# Side-chain replacements in a minibinder against a Caulobacter HicB-like antitoxin

The target is the HicB-like antitoxin of toxin-antitoxin system domain-containing protein from Caulobacter.

Target sequence: MRYFAIVESHDGEYGVSFPDLPGCVAMGATPEAALSNAVLALRDWSATYLRQEPLMPTPSSEQAVRQAYEGDIAPGAALALVALERPCLRVGC

Starting binder sequence: MSKKRIYHVAYVIVRDGRQILRIKRYDADDFDSVEDLIKVIAKDEKDAEVLRVIESPSGDYYAIAETPDGKESIYFLVEVREEN

A model of the two together, with the target as the first chain:
Amino acid sequence: MRYFAIVESHDGEYGVSFPDLPGCVAMGATPEAALSNAVLALRDWSATYLRQEPLMPTPSSEQAVRQAYEGDIAPGAALALVALERPCLRVGC
Amino acid sequence: MSKKRIYHVAYVIVRDGRQILRIKRYDADDFDSVEDLIKVIAKDEKDAEVLRVIESPSGDYYAIAETPDGKESIYFLVEVREEN
């Protein structure tokens, strides 16, 4: 399952937020560091969310994200596609 | 040369499924604690009340605040960094 993330620059720091996942946020000194931290944030967010809900939120399409955030996406922001790494149900993952 | 502690704060203001991300830097010496900083930001942004502050094992802080009408939430990530 993959979720679009918005990558933004703010005063020399990079932040990542997920339109479908309220409060799932990460930051880093580079876009790569911010996205690496976003992978971990997504995993932690999903683990917390699934304690209270039966299913993850449905991922939005790129078109839906762009339409819903028109005018709210900062200039120069980029979309990235971030995979939710599922917990391995078997030994060795 | 003495190092300075800086709070790097990423926070997301959420209303009706839309999110606005802000990232700010704060001098740790200007605040009594990370919780104090979070309370100041929450009040300044939306007059929001801090509901919970959690320190993770990595030393980062997570928090949530909510406006009095319950229509907006603010989610916080705070990293404490030492900078020259």

All structures and outcomes described here are computed predictions, not laboratory measurements.

Variant 1. The starting binder serves as the template, the best design so far, and receives p.His8Tyr + p.Arg18Lys. Binder His8 rests against target Met27, while binder Arg18 forms a salt bridge with target Asp72 and a hydrogen bond to the backbone of target Ala68. Predicted affinity is far lower, and the template is kept. The model cannot place this binder reliably, so there are no new contacts to inspect and neither replacement can be singled out.

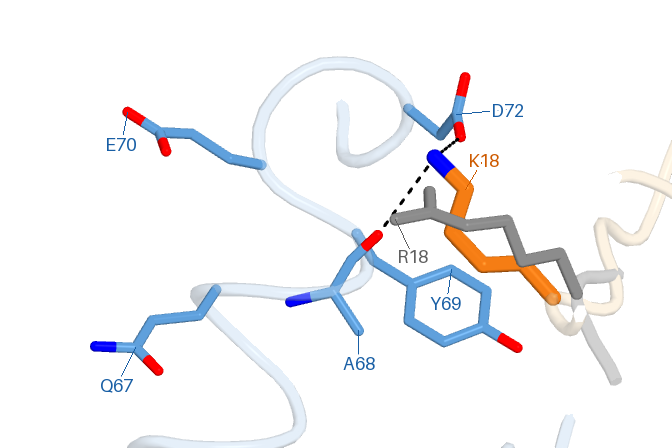
Binder p.Arg18Lys near target Ala68, Tyr69 and Asp72, with the old side chain in gray, the new one in orange and target residues in blue. Only one of the repeated predictions is pictured each time, with dashes for its possible hydrogen bonds; the description keeps to bonds found in a majority of the models.

Variant 2. The replacement p.Glu79Met falls in the binder's fifth strand, where Glu79 lies against target Met27. The variant has lower predicted affinity and is dropped. Methionine touches the same target residue, so the contacts do not explain the decline, but a long nonpolar side chain evidently brings no advantage here.

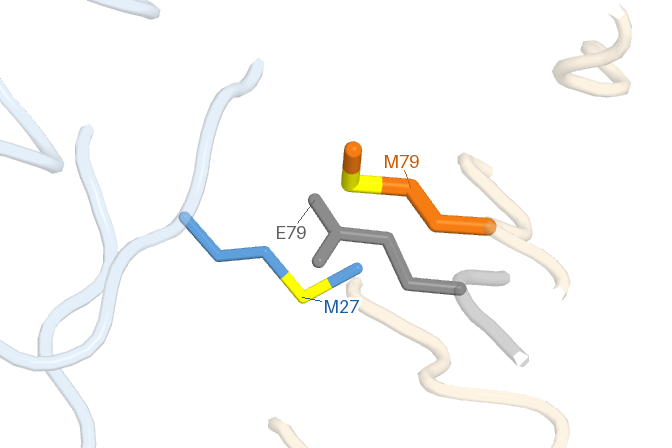
Binder p.Glu79Met beside target Met27.

Variant 3. Next comes p.Gln19Thr + p.Ile38Leu. Gln19, in the binder's second strand, hydrogen-bonds to the backbone of target Phe18 and uses its own backbone to bond with target Tyr69. Binder Ile38, in a helix, has no lasting contact with the target. Predicted affinity falls sharply, and no dependable binding arrangement emerges. Threonine may be too short to reach the target backbone, although an effect of Leu38 on the binder's fold cannot be excluded.

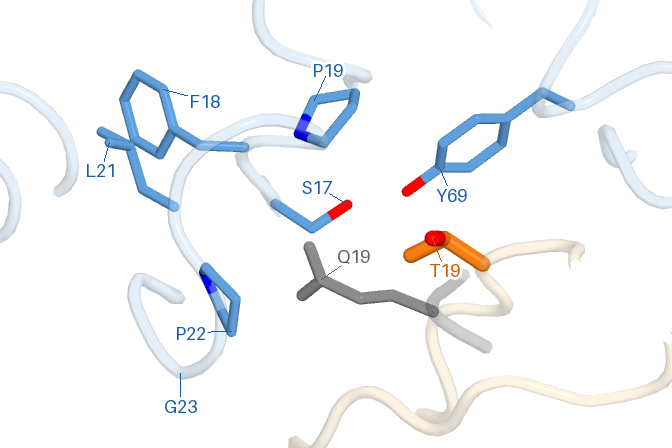
Binder p.Gln19Thr among target Phe18, Pro19 and Tyr69.

Variant 4. Both replacements in p.Arg18Met + p.Ile23Leu lie in the second strand. Binder Arg18 bonds with target Ala68 and Asp72, and binder Ile23 sits against target His10 and Glu13. Predicted affinity is essentially unchanged, so the template stays. Binder Met18 now leans on target Tyr69, and binder Leu23 covers target Ser9, His10, Tyr14 and Gly15. The salt bridge appears dispensable in this pairing, perhaps because nonpolar contact compensates.

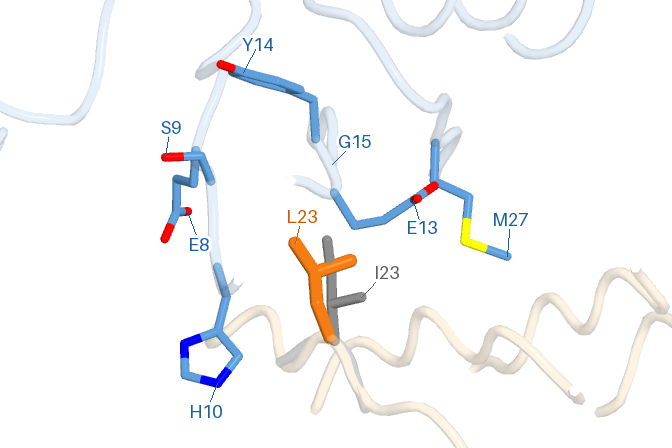
Binder p.Ile23Leu with target Ser9, His10, Glu13, Tyr14 and Gly15.

Variant 5. In p.Arg18Glu + p.Leu21Val, the binder arginine that pairs with target Asp72 changes along with a leucine that lies over target Glu8 and Gly15. The result is a much lower predicted affinity, with the binder's position left uncertain. Glutamate could repel target Asp72, and the shorter valine could leave a gap above target Gly15. Either or both may be responsible.

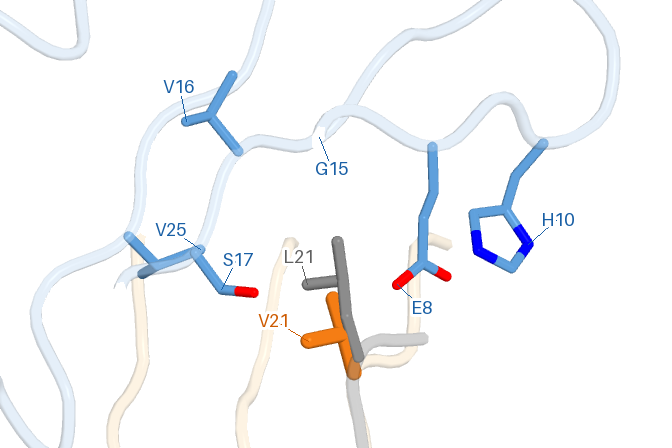
Binder p.Leu21Val near target Glu8, Gly15 and Ser17.

Variant 6. This variant carries p.Val12Leu + p.Gln19Leu. Val12, in the binder's first strand, meets target Val25, and binder Gln19 hydrogen-bonds with target Phe18 and Tyr69. Predicted affinity is far below the template's, and the model finds no convincing complex. A leucine side chain cannot make glutamine's hydrogen bonds, which is one plausible cause. Crowding by the larger residue at binder position 12 is another.

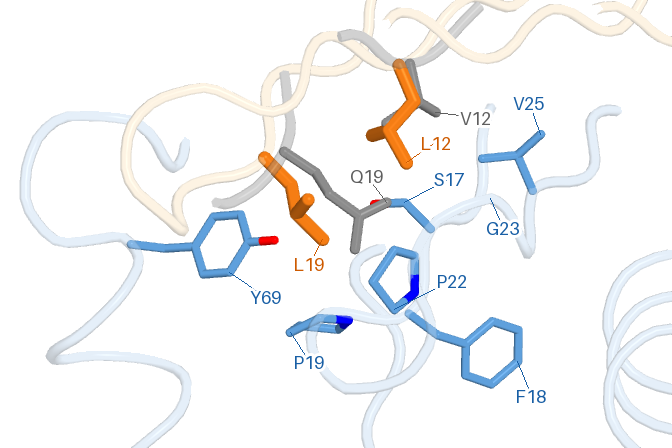
Binder p.Gln19Leu and p.Val12Leu with target Phe18, Pro19, Val25 and Tyr69.

Variant 7. The single replacement p.Ile23Asn alters the binder side chain resting on target His10 and Glu13. On its own it makes predicted affinity much lower, and the binder no longer docks reliably. Since leucine is tolerated here in variant 4, the position probably needs nonpolar bulk. Asparagine would have to give up water around its amide, perhaps without finding partners in return.

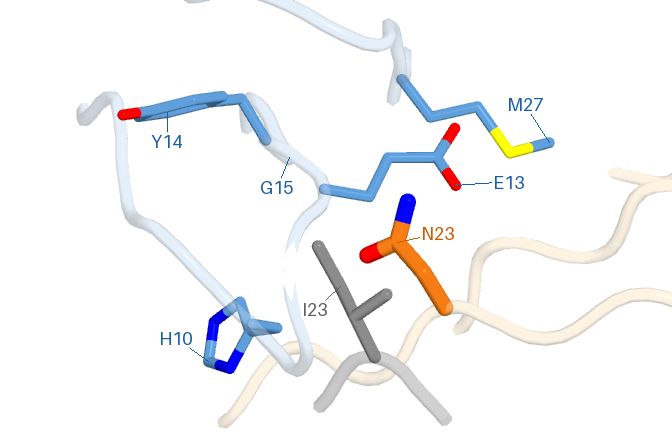
Binder p.Ile23Asn near target His10, Glu13 and Gly15.

Variant 8. The pair p.Ser56Lys + p.Glu79Ser changes a serine in the binder's third strand, which has no persistent target contact, and the glutamate beside target Met27. Predicted affinity is higher, and this variant becomes the template. Binder Lys56 just reaches target Asp44, while binder Ser79 only grazes target Met27. Elsewhere, binder Ile23 extends its contact to target Tyr14 and Gly15, and binder Tyr62 gains a hydrogen bond to the backbone of target Gly23. Adding a positive charge and removing a negative one may suit this acidic surface, but the two contributions cannot be separated.

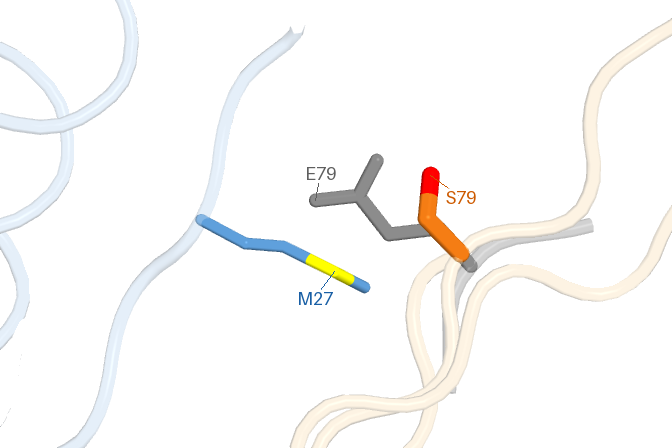
Binder p.Glu79Ser beside target Met27.

Variant 9. The new template, with Lys56 and Ser79, receives p.Leu77Lys. Leu77, in the binder's fifth strand, spans target Val25, Ala26 and Met27. Predicted affinity drops steeply. Lysine makes only glancing contact with target Val25 and Met27, and binder Ile23 shifts from target Glu13, Tyr14 and Gly15 toward Met27. This nonpolar patch probably offers nothing to offset the burial of a charge, whatever the target's overall acidity.

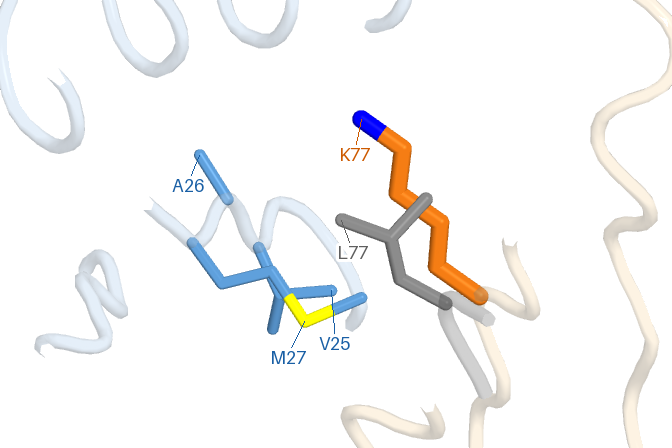
Binder p.Leu77Lys over target Val25, Ala26 and Met27.

Variant 10. With p.Leu77Ala, the same binder leucine over target Val25, Ala26 and Met27 is shortened to a methyl group. Again predicted affinity is much lower, and the template stands. Alanine scarcely reaches the patch. Binder Tyr75 picks up target Trp45, but binder Val14 loses target Pro22, and binder Ile23 loses target Tyr14 and Gly15. Together with variant 9, this suggests that position 77 needs both size and nonpolar character.

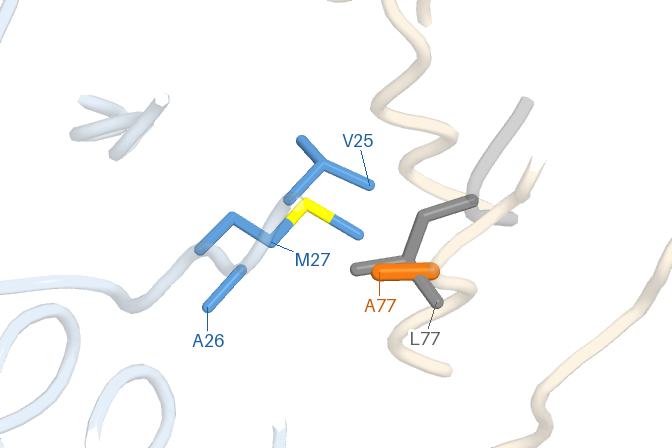
Binder p.Leu77Ala over target Val25, Ala26 and Met27.

Variant 11. The combination p.Gln19Leu + p.Leu21Tyr replaces the binder glutamine bonded to target Phe18 and Tyr69 and the binder leucine over target Glu8 and Gly15. A large fall in predicted affinity follows, with no trustworthy placement of the binder. Lost hydrogen bonds and the bulk of the new ring are both candidate causes. Every variant lacking Gln19 has fared badly, but each also carries a second replacement.

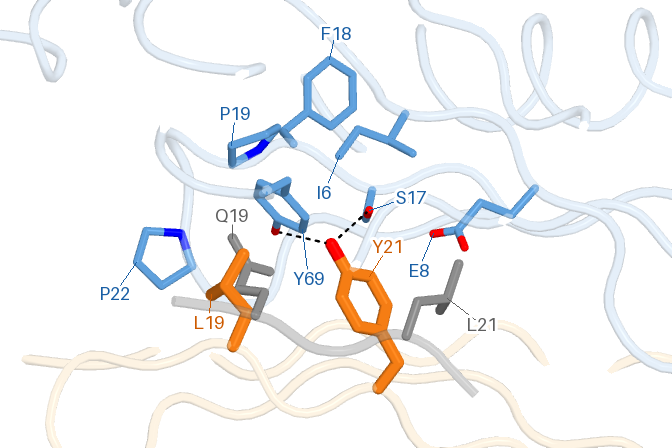
Binder p.Leu21Tyr and p.Gln19Leu with target Glu8, Ser17, Phe18 and Tyr69.

Variant 12. Here p.Arg18Lys + p.Glu55Lys alters the binder arginine that bonds with target Ala68 and Asp72, and a third-strand glutamate that does not engage the target. Predicted affinity holds about level, and neither replacement is retained. Binder Lys18 brushes target Ala68 and Asp72, while Lys55 remains out of contact. As in variant 4, arginine's particular bonds seem not to be essential.

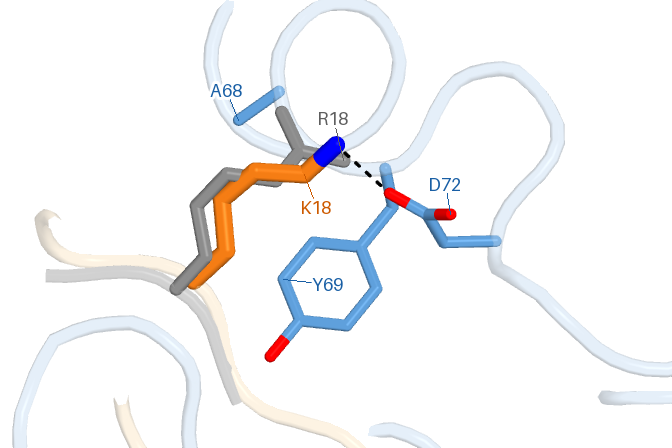
Binder p.Arg18Lys near target Ala68, Tyr69 and Asp72.

Variant 13. Now p.His8Tyr is made alone. In the current template, His8 of the binder's first strand touches target Glu13 and Met27. The replacement gives higher predicted affinity and is carried forward. Tyrosine keeps the same neighbours, and its larger ring may cover the methionine more fully. Binder Lys56 also forms a salt bridge with target Asp44, although binder Ile23 lets go of target Tyr14 and Gly15. The same tyrosine belongs to the poorly rated variant 1, so its effect may depend on the surrounding sequence.

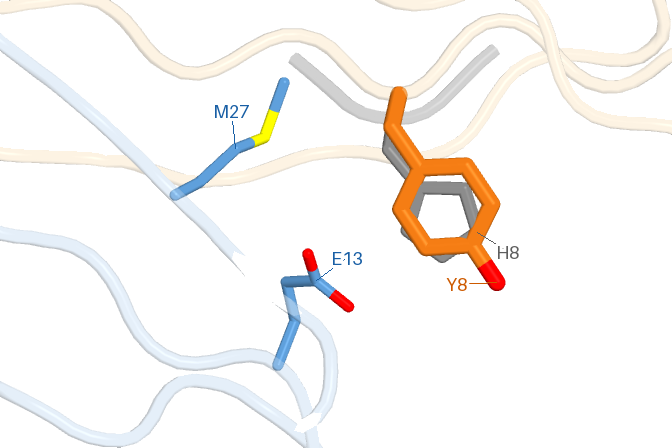
Binder p.His8Tyr with target Glu13 and Met27.

Variant 14. The template, now holding Tyr8, Lys56 and Ser79, receives p.Ile23Leu + p.Tyr75His. Binder Ile23 contacts target His10 and Glu13, and binder Tyr75 lies across the target loop at Pro22 and Gly23. Predicted affinity comes out lower, so the pair is discarded. Binder Leu23 meets target Ser9, His10 and Gly15, while binder His75 keeps target Gly23 but loses Pro22. Binder Gln19 trades a hydrogen bond to the backbone of target Pro19 for one to Gly23. Because Leu23 is tolerated in variant 4, the lost ring contact with proline is the likelier cause, though it is not tested alone.

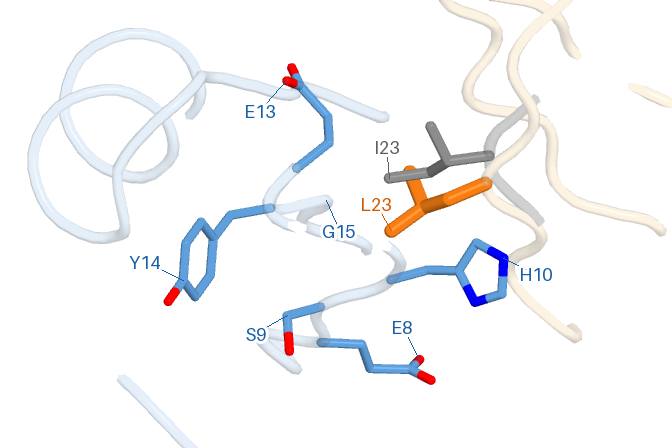
Binder p.Ile23Leu with target Ser9, His10, Glu13 and Gly15.

Variant 15. The replacement p.Leu21Tyr is tested by itself at the binder site facing target Glu8 and Gly15. Predicted affinity is far lower, and leucine stays. Tyrosine leaves target Glu8, spreads over target Gly15, Val16, Ser17 and Val25, and hydrogen-bonds to the Val16 backbone. These added contacts do not account for the decline. The rigid ring may simply fit this site less well than leucine does.

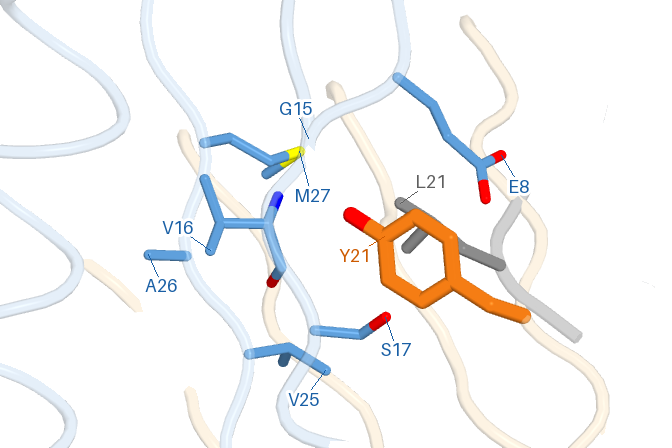
Binder p.Leu21Tyr with target Glu8, Gly15, Val16, Ser17 and Val25.

Variant 16. In the binder's fifth strand, p.Arg81Tyr replaces an arginine that forms a salt bridge with target Glu13. The variant's predicted affinity is much lower, and it is set aside. Tyrosine finds no lasting partner on the target, and renewed contact between binder Ile23 and target Tyr14 does not compensate. This charge pair appears to matter more than the one made by binder Arg18.

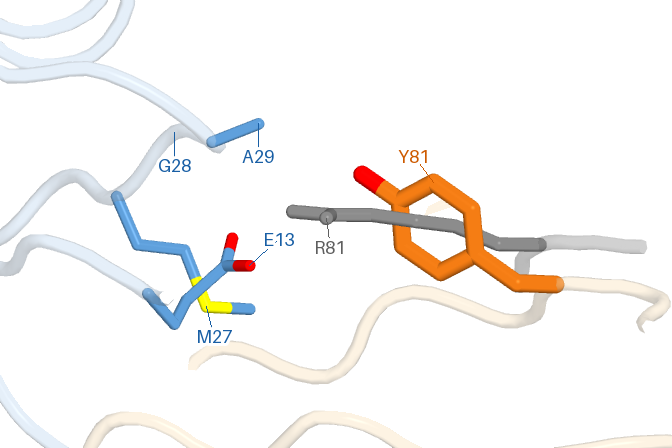
Binder p.Arg81Tyr near target Glu13, Met27 and Gly28.

Variant 17. The pair p.Lys3Leu + p.Ile23Leu changes a binder loop residue that makes no regular target contact and the isoleucine against target His10 and Glu13. There is no appreciable change in predicted affinity, and the template is kept. Binder Leu3 stays clear of the target, while binder Leu23 covers target Ser9, His10, Tyr14 and Gly15. The salt bridge from binder Lys56 to target Asp44 disappears with no evident net cost. Leucine and isoleucine appear roughly interchangeable at position 23.

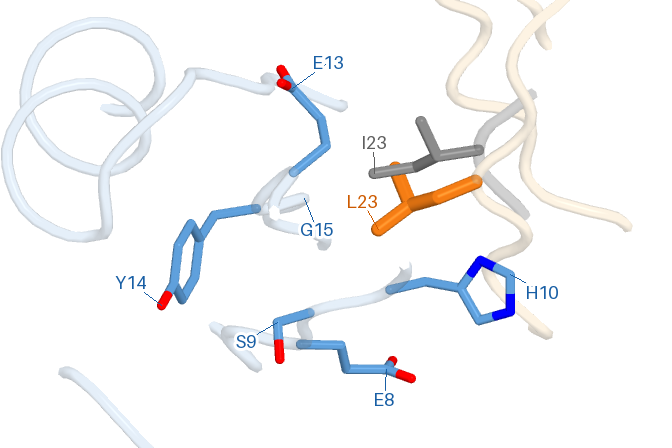
Binder p.Ile23Leu with target Ser9, His10, Tyr14 and Gly15.

The best design is variant 13, which differs from the start by p.His8Tyr + p.Ser56Lys + p.Glu79Ser. Its predicted affinity is far higher than the starting binder's, and its interface is modelled with confidence.

Final binder sequence: MSKKRIYYVAYVIVRDGRQILRIKRYDADDFDSVEDLIKVIAKDEKDAEVLRVIEKPSGDYYAIAETPDGKESIYFLVSVREEN

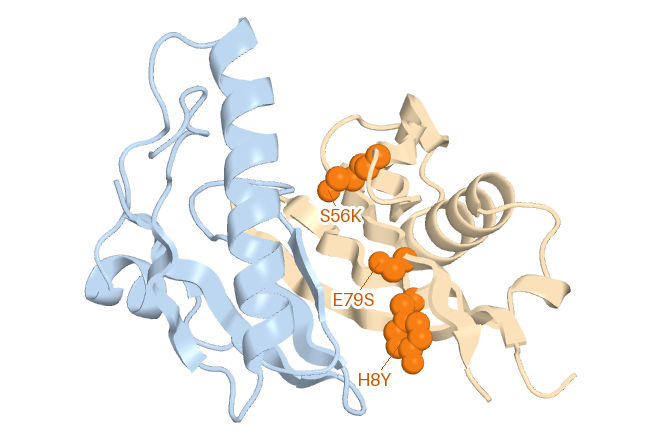
The final complex, with the target in pale blue, the binder in pale orange and the side chains that differ from the start as orange spheres.

Against this target, the predictions favor nonpolar side chains fitted closely to its strands. Binder position 77 needs leucine-like bulk over target Val25, Ala26 and Met27, a stretch also contacted by binder Ala10 and Val12. Position 21 does best with leucine over target Gly15, and position 23 accepts isoleucine or leucine beside target His10. Tyrosine is favored at binder position 8 against target Met27, at least alongside Lys56 and Ser79, and probably at position 75 against target Pro22.

Among polar contacts, the predictions most clearly favor binder Arg81 paired with target Glu13. Binder Gln19, which bonds to the target backbone at Phe18 and Pro19, is also worth keeping, though the evidence comes only from paired replacements. Binder Lys56 near target Asp44 and a small serine at position 79 are favored together, while position 18 can accommodate arginine, lysine or methionine.

The predictions argue against lysine or alanine at binder position 77, asparagine at 23, tyrosine at 21 or 81, and methionine at 79. Less certainly, they also disfavor an acidic side chain at binder position 18, facing target Asp72.